# Refining an 80-residue minibinder against elongation factor P

Target, elongation factor P from Alphaproteobacteria (possibly one domain of it): MPQAGRLDTLPIGTYQCTLPGDASGPAWHRVPDADFTILNASSYEAKGSSGVYLLRGDLVTFTRGPLKGTTLERTGRIMLRERADDGTLGEMRCVRAGQAD

Starting binder, a minibinder of 80 residues: SEIEEFIKMMIEAMFEYFKENGGSPDELVKGFLNILERAGLSKKMKEKGIKIFKKVAKKNDEEAVKALEKILKLVEKRSE

A model of the two together, with the target as the first chain:
Amino acid sequence: MPQAGRLDTLPIGTYQCTLPGDASGPAWHRVPDADFTILNASSYEAKGSSGVYLLRGDLVTFTRGPLKGTTLERTGRIMLRERADDGTLGEMRCVRAGQAD
Amino acid sequence: SEIEEFIKMMIEAMFEYFKENGGSPDELVKGFLNILERAGLSKKMKEKGIKIFKKVAKKNDEEAVKALEKILKLVEKRSE
Repeated sequence: MPQAGRLDTLPIGTYQCTLPGDASGPAWHRVPDADFTILNASSYEAKGSSGVYLLRGDLVTFTRGPLKGTTLERTGRIMLRERADDGTLGEMRCVRAGQAD
Repeated sequence: SEIEEFIKMMIEAMFEYFKENGGSPDELVKGFLNILERAGLSKKMKEKGIKIFKKVAKKNDEEAVKALEKILKLVEKRSE
């Protein structure tokens, strides 16, 4: 996705990440180590530590803190998908907890 | 101070991001001000954030200082 426009912020809240399940188990598996909480001022917390994320267009980049170096792509108002180094979307998705949109 | 140190770190990250990914000083400044306004900070803390932005911008991209000053002047006129 092109990176256009000014920086913005994600809705505040805890984002819970899941991967698809296999045929013999639940449809989705939680990935608690990938969870993060969006805070004000473009800050986040993950794994007990804080950091900085930047949202531009639909691209989320973690620039400081425990998730530094990873990127996600916003695919819904409160849904993000893992983005691989080559720009393709991975299977992991992260959704803001307790929200219906 | 922890808040001020975080704001400085955030601004540094913004300049690094725009250096790597492109964008205008106007976009960077508008993004910073948008984030600062939405953070729910006191007027005094927002003023400190602006001062920190100027310090960091002078080391990274002086055009961002000019853009900030221009935008703040426009905001000041609208508050009259």

Elongation factor P helps ribosomes join difficult stretches of proline. Everything below is computed, not measured: a structure prediction model's view of the interface, rather than an assay, decided how each variant fared.

The site on the target combined strands, including V52, L54, R56, T63 and R64, with loops running through G5, R6, L7, D8, T9, A41 and S42. It offered greasy patches beside the positive charges of R6, R56 and R64 and the negative charge of D8.

The binder met it with two helices. On helix 1, F6, M9 and M10 packed around V52, M14 packed on L7, Y17 and F18 reached R56, and E16 formed a salt bridge with R64. On helix 2, E27 paired with R56, N34 and R38 held D8, I35 packed on L7, A41 and S42, and the backbone of A39 hydrogen-bonded to N40. Between the helices, the backbone of G22 hydrogen-bonded to R56.

Each variant below was compared with the parent, the best design up to that point.

## M10G, A13E, R38S and A39Q

Introduced into this binder, the four swaps together were predicted to be a large setback for binding, so the parent stayed as it was. On helix 1, G10 kept only a slight touch on target V52, where M10 had packed, while E13 gained a salt bridge with R64. On helix 2, S38 lost R38's salt bridge with D8, and Q39 used its side chain to hydrogen-bond to the backbone of A41. Lost greasy contact and lost charge pairing may both have contributed, but the swaps were not separated.

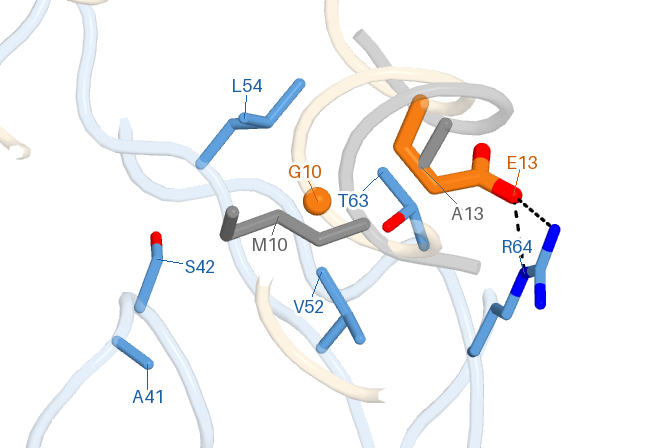
M10G and A13E near target residues V52, T63 and R64, with the old side chains in gray, the new ones in orange and the target in blue. Here and below, any dashes link polar atoms that lie close in one sampled model; the text counts only contacts that most of the models share.

## K30E

It seems from the prediction that the K30E variant would bind the target about as strongly as the parent, which was kept. K30, on helix 2, packed on target R6, and so did E30. Reversing the charge beside a positive residue might have been expected to help, yet no salt bridge appeared in the model.

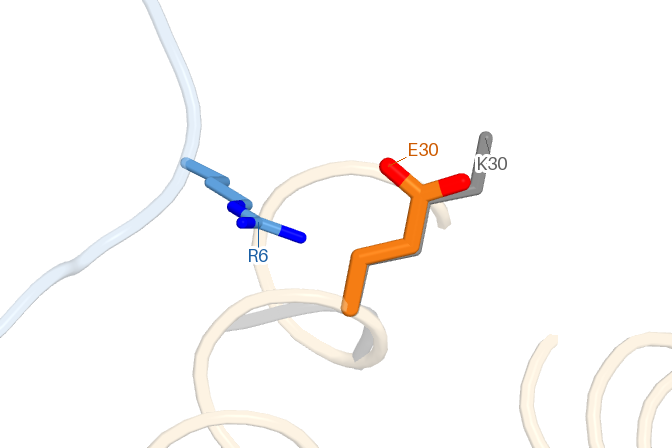
K30E beside target residue R6.

## A13D

Applied to this binder, A13D was predicted to be beneficial for binding the target, and D13 was carried into the parent. In the middle of helix 1, A13 had made only slight contact with V52, L54, T63 and R64. D13 hydrogen-bonded to T63 and formed a salt bridge with R64. E12 also paired with R64, while E16 let go of it. A likely reason is that a short acidic side chain suits a spot between a polar threonine and a positive arginine.

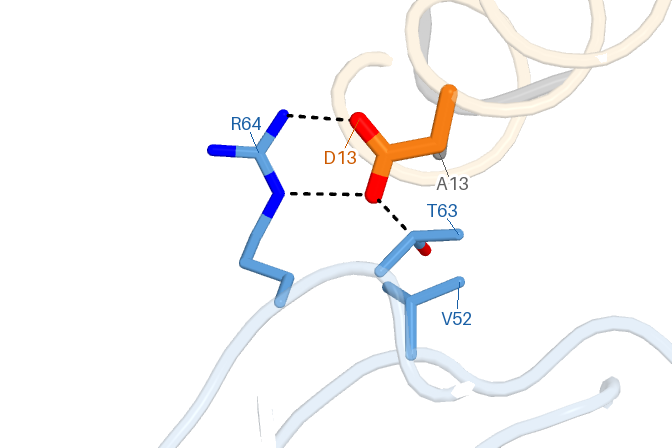
A13D near target residues V52, T63 and R64.

## E12I, D13N, F18Y and N21H

Introduced into this binder, these four helix 1 swaps were together predicted to be a large setback for binding, and the parent was unchanged. I12 lost E12's salt bridge with R64. N13 still hydrogen-bonded to T63 and R64, but without a charge. Y18 kept F18's packing on L7 and R56, and H21 moved from a light touch on R56 to one on P2. Removing two negative charges near R64 is a plausible cause, though the group leaves it unproven.

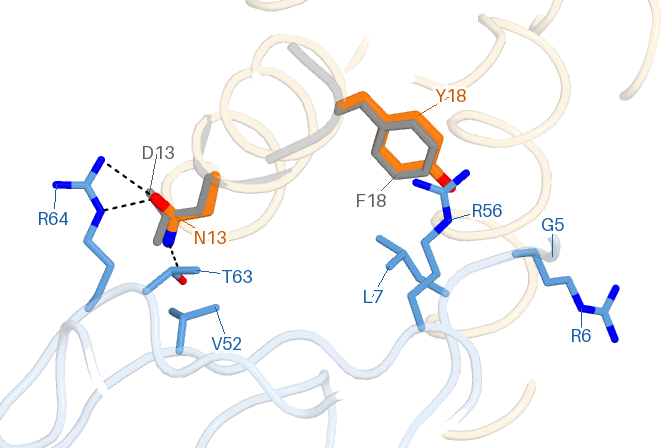
D13N and F18Y near target residues L7, R56, T63 and R64.

## M9L

It seems from the prediction that the M9L variant would bind about as strongly as the parent, which stayed in place. Near the start of helix 1, both M9 and L9 packed on target R64. E12 lost its salt bridge with R64, but D13 kept its own. The two side chains are similar in size and greasiness, which fits the even result.

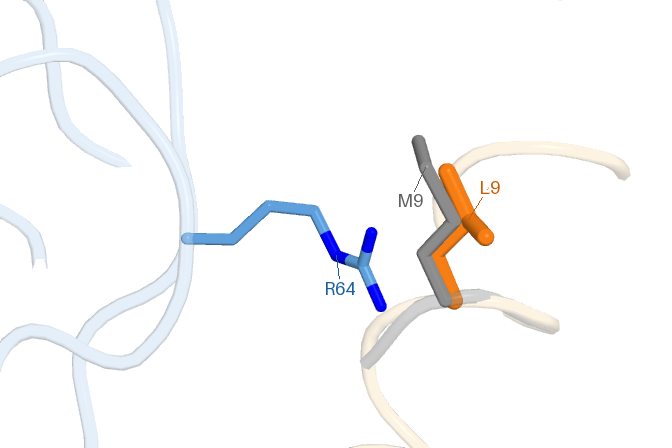
M9L beside target residue R64.

## D13T

Applied to this binder, D13T was predicted to be detrimental to binding the target, so D13 was retained. T13 kept the hydrogen bond to T63 and packed on V52 and R64, but it could not form D13's salt bridge with R64. E16 took up a salt bridge with R64 instead, apparently without making up the difference. The missing negative charge at position 13 is the likeliest reason.

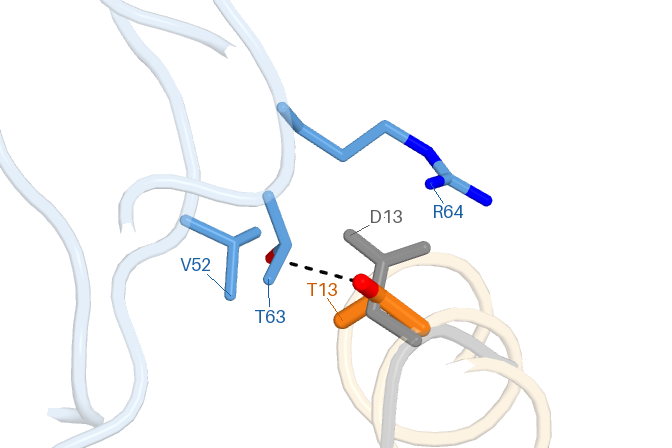
D13T near target residues V52, T63 and R64.

## R38K

Introduced into this binder, R38K was predicted to be a neutral change for binding, and the parent kept R38. On helix 2, K38 preserved the salt bridge with target D8 and added a hydrogen bond to T9. Both side chains are long and positively charged, so either would be expected to serve opposite an aspartate.

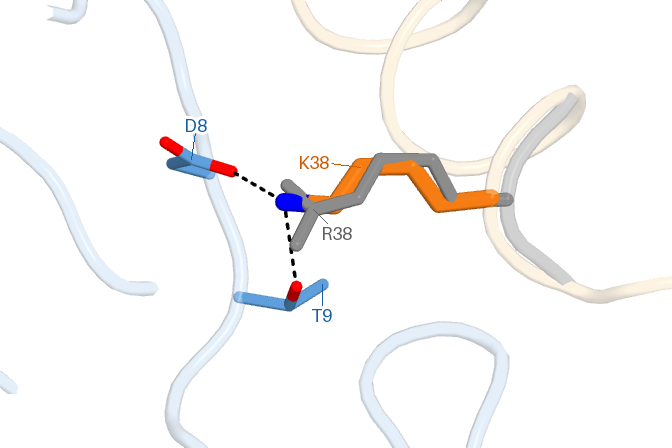
R38K near target residues D8 and T9.

## N21V, E27F, I35E and A39K

It seems from the prediction that the variant with these four swaps would bind far less strongly than the parent, which was kept. In the parent, E27 held R56 and the backbone of G5, I35 packed on L7, T9, A41 and S42, and A39's backbone hydrogen-bonded to N40. The model gave no trustworthy placement for the variant, so its new contacts cannot be read. Losing the acid at 27 and the greasy side chain at 35 may have mattered, but the blame cannot be divided.

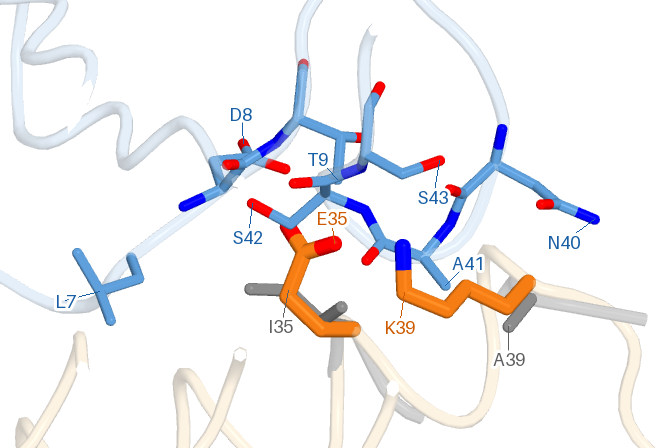
I35E and A39K laid onto the earlier design's pose, near target residues L7, N40, A41 and S42.

## G31M

Applied to this binder, G31M was predicted to be detrimental to binding the target, and G31 stayed. G31, on helix 2, had only brushed R6 and L7. M31 packed on R56, but M14 and F18 lost their packing on L7, and N34 lost its packing on R6. A bulky side chain probably crowded a spot where the two surfaces ran close.

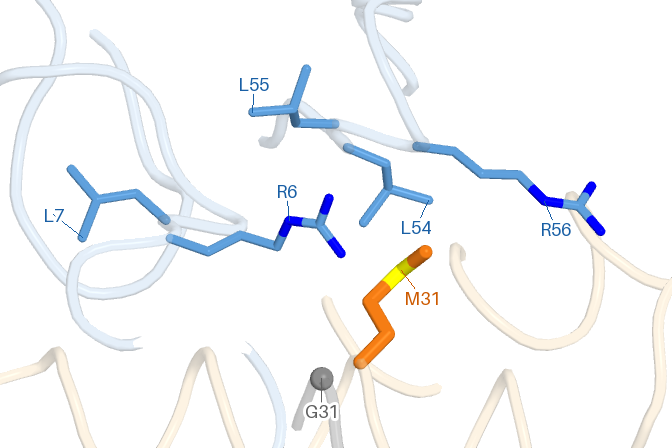
G31M near target residues R6, L7 and R56.

## M10L

Introduced into this binder, M10L was predicted to be a neutral change for binding, and the parent kept M10. M10 packed on S42 and V52 from helix 1, while L10 touched A41, S42, V52 and L54 only lightly. The contacts loosened, but the side chain stayed greasy, which may be why little changed.

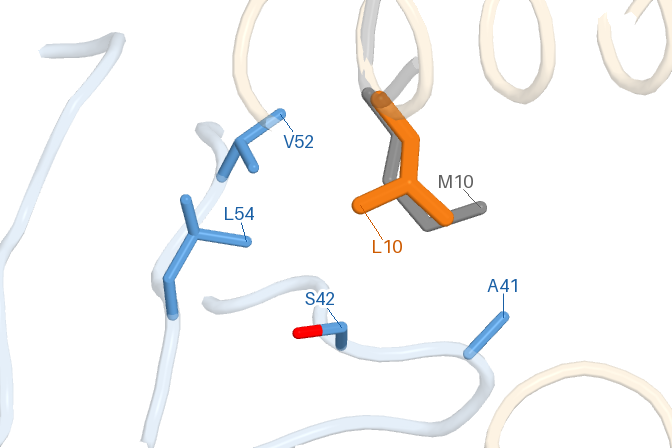
M10L near target residues A41, S42, V52 and L54.

## K30E, on the parent carrying D13

It seems from the prediction that K30E would again leave binding about as strong as in the parent, which was kept. This time K30 only grazed target R6, and E30 packed on it. Even that closer contact brought no predicted gain, which suggests that this position counted for little.

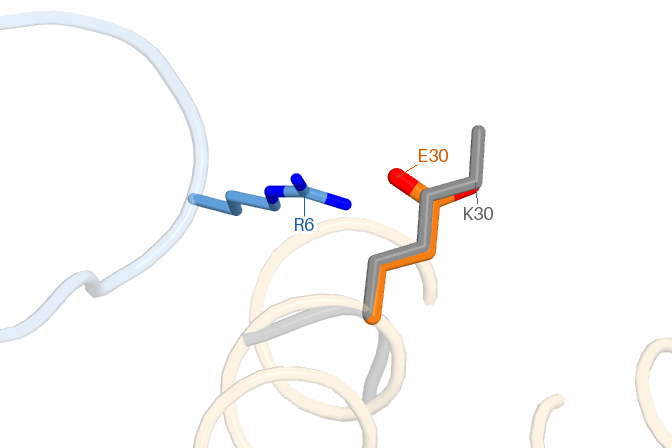
K30E beside target residue R6, in the binder carrying D13.

## E2R, M9L, R38K and S79N

Applied to this binder, the four swaps together were predicted to be beneficial for binding the target, and all four entered the parent. L9 still packed on R64, and K38 kept its salt bridge with D8 and added a hydrogen bond to T9. Position 2, on helix 1, and position 79, on helix 4, had no steady contact with the target before or after. M9L and R38K had each looked neutral alone, so the contacts do not explain the gain, and no single swap can claim it.

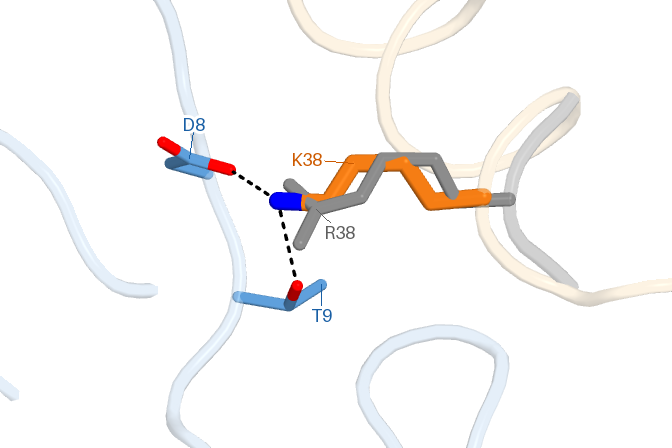
R38K near target residues D8 and T9, in the variant that also carried E2R, M9L and S79N.

## I35E

Introduced into this binder, I35E was predicted to be a setback for binding, and I35 was kept. I35 had packed on L7, T9, A41 and S42 from helix 2. E35 hydrogen-bonded to S42 and still packed on T9, but it lost L7 and A41. M10 also lost its packing on V52. A charged side chain is probably a poor match for this largely greasy pocket.

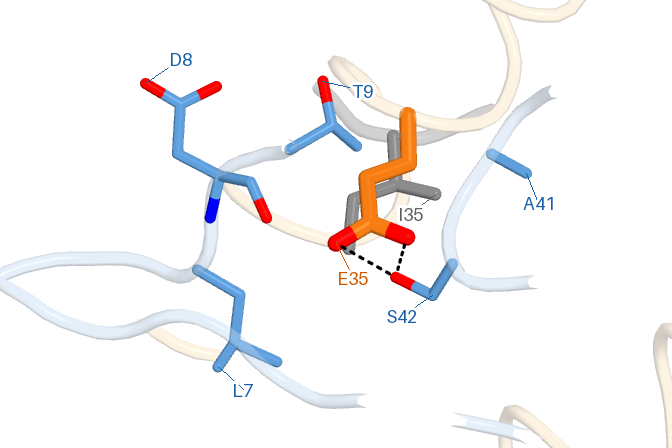
I35E near target residues L7, T9, A41 and S42.

## K30N

It seems from the prediction that the K30N variant would bind about as strongly as the parent, which did not change. N30 packed on target R6, as K30 had. With positive, negative and neutral side chains all faring alike here, charge at position 30 appeared to matter little.

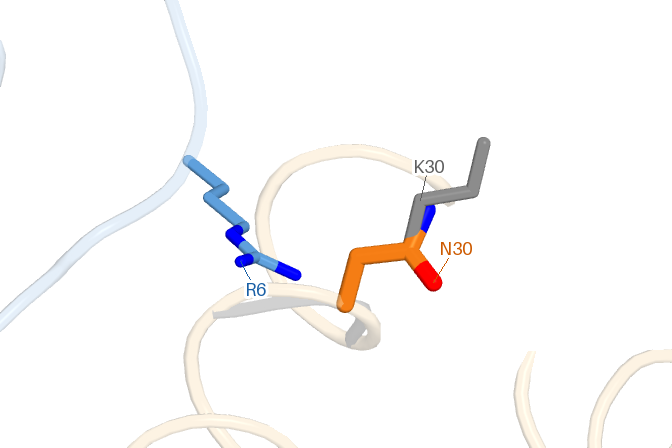
K30N beside target residue R6.

## L9M, M14L, I35A and A39I

Applied to this binder, these four swaps together were predicted to be strongly detrimental to binding the target, so the parent stood. M9 and L14 kept the packing of the residues they replaced. A35 retained only a faint touch on A41, and I39 packed on A41 but lost the backbone hydrogen bond to N40. The shrunken side chain at 35 is a reasonable suspect, though the swaps were not tested apart.

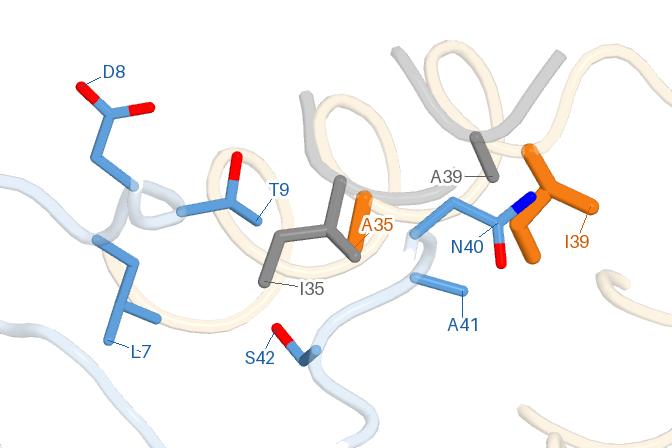
I35A and A39I near target residues L7, T9, N40, A41 and S42.

## Y17F

Introduced into this binder, Y17F was predicted to be a neutral change for binding, and Y17 remained. On helix 1, F17 packed on L54 and R56 just as Y17 had. F18 and E27 lost contacts with R56, while N21's backbone gained a hydrogen bond to it. The aromatic ring seems to have been what counted, with the hydroxyl dispensable.

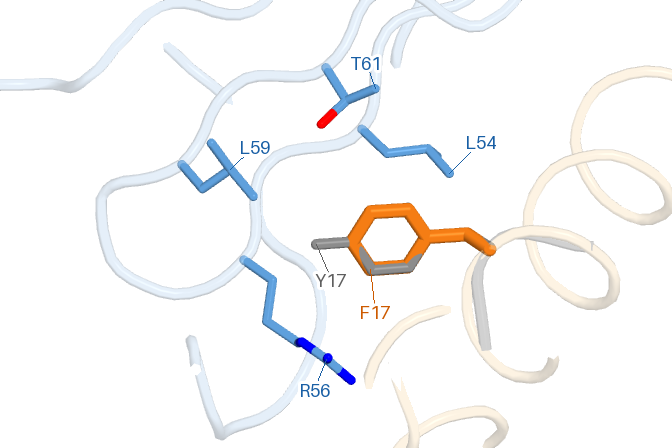
Y17F near target residues L54 and R56.

## L9M, N21E, G22A and E27K

It seems from the prediction that the variant with these four swaps would bind far less strongly than the parent, which was kept. E21 gained a salt bridge with R56, but A22 lost the backbone hydrogen bond to R56, and K27 lost E27's links to R56 and G5. Y17 also came away from L54 and R56. Placing a lysine near a target arginine probably caused repulsion, although the four swaps were judged only together.

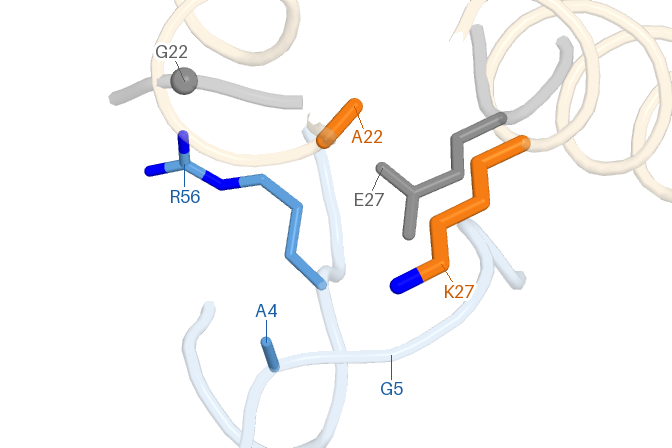
G22A and E27K near target residues A4, G5 and R56.

## G31N

Applied to this binder, G31N was predicted to be strongly detrimental to binding the target, and G31 was retained. N31 gained packing on R6 and L7 and hydrogen bonds to the backbones of G5 and L7. Meanwhile, E27 lost its salt bridge with R56 and its hydrogen bond to G5, and F18 lost R56. The new side chain probably disturbed its neighbors by more than its own contacts repaid.

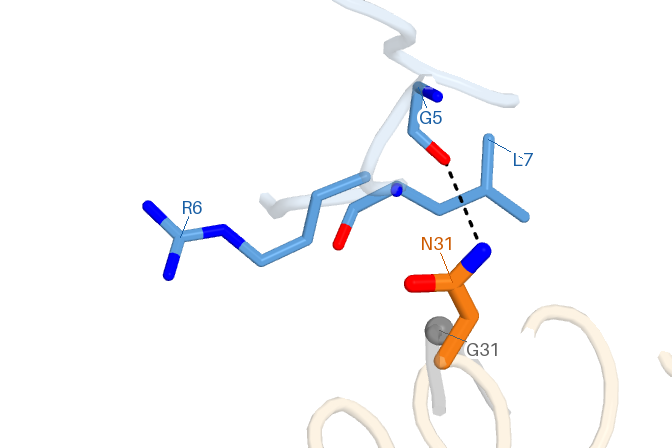
G31N near target residues G5, R6 and L7.

## The design at the end

Best design overall: SRIEEFIKLMIEDMFEYFKENGGSPDELVKGFLNILEKAGLSKKMKEKGIKIFKKVAKKNDEEAVKALEKILKLVEKRNE

It differed from the starting binder by A13D, E2R, M9L, R38K and S79N, and was predicted to bind better than that binder. Its modelled interface was confident, with D13 on T63 and R64, E27 on R56, and K38 on D8.

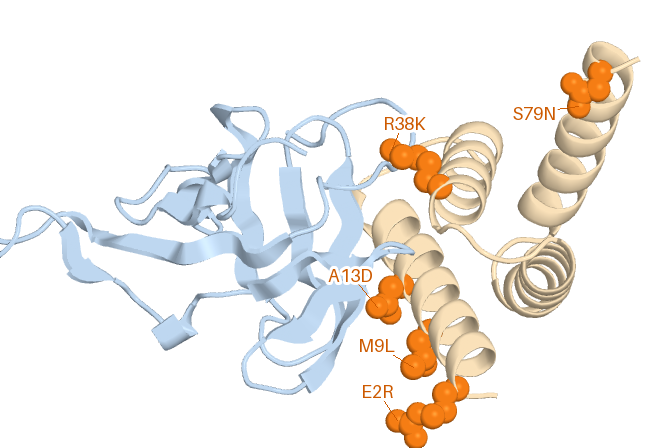
The whole complex, with the target in pale blue, the binder in pale orange and the side chains that differ from the start as orange spheres.

## What this target wants from a binder

The predictions favor matching charge to charge. Position 13 wants a short acid facing R64 and T63: aspartate did better than alanine or threonine. Glutamate and asparagine were tried there only within losing groups. Position 38 wants a long positive side chain facing D8, and arginine and lysine served equally. An acid at 27, facing R56, looks worth keeping, though its replacements were never tested alone.

Greasy contact carries much of the rest. Position 35 wants a sizable greasy side chain against L7 and A41; glutamate alone was worse, and alanine appeared only in a losing group. Positions 9 and 10 accept methionine or leucine, and position 17 accepts either tyrosine or phenylalanine.

Position 31 is best left as glycine, since both larger side chains tested there did worse, even when they made new contacts. Position 30 tolerates lysine, glutamate or asparagine, so it offers little leverage. Changes at 22 and 39 appeared only in losing groups, which makes caution sensible but proves nothing about either position. The broader lesson is to judge a swap by what its neighbors lose as well as by what it gains.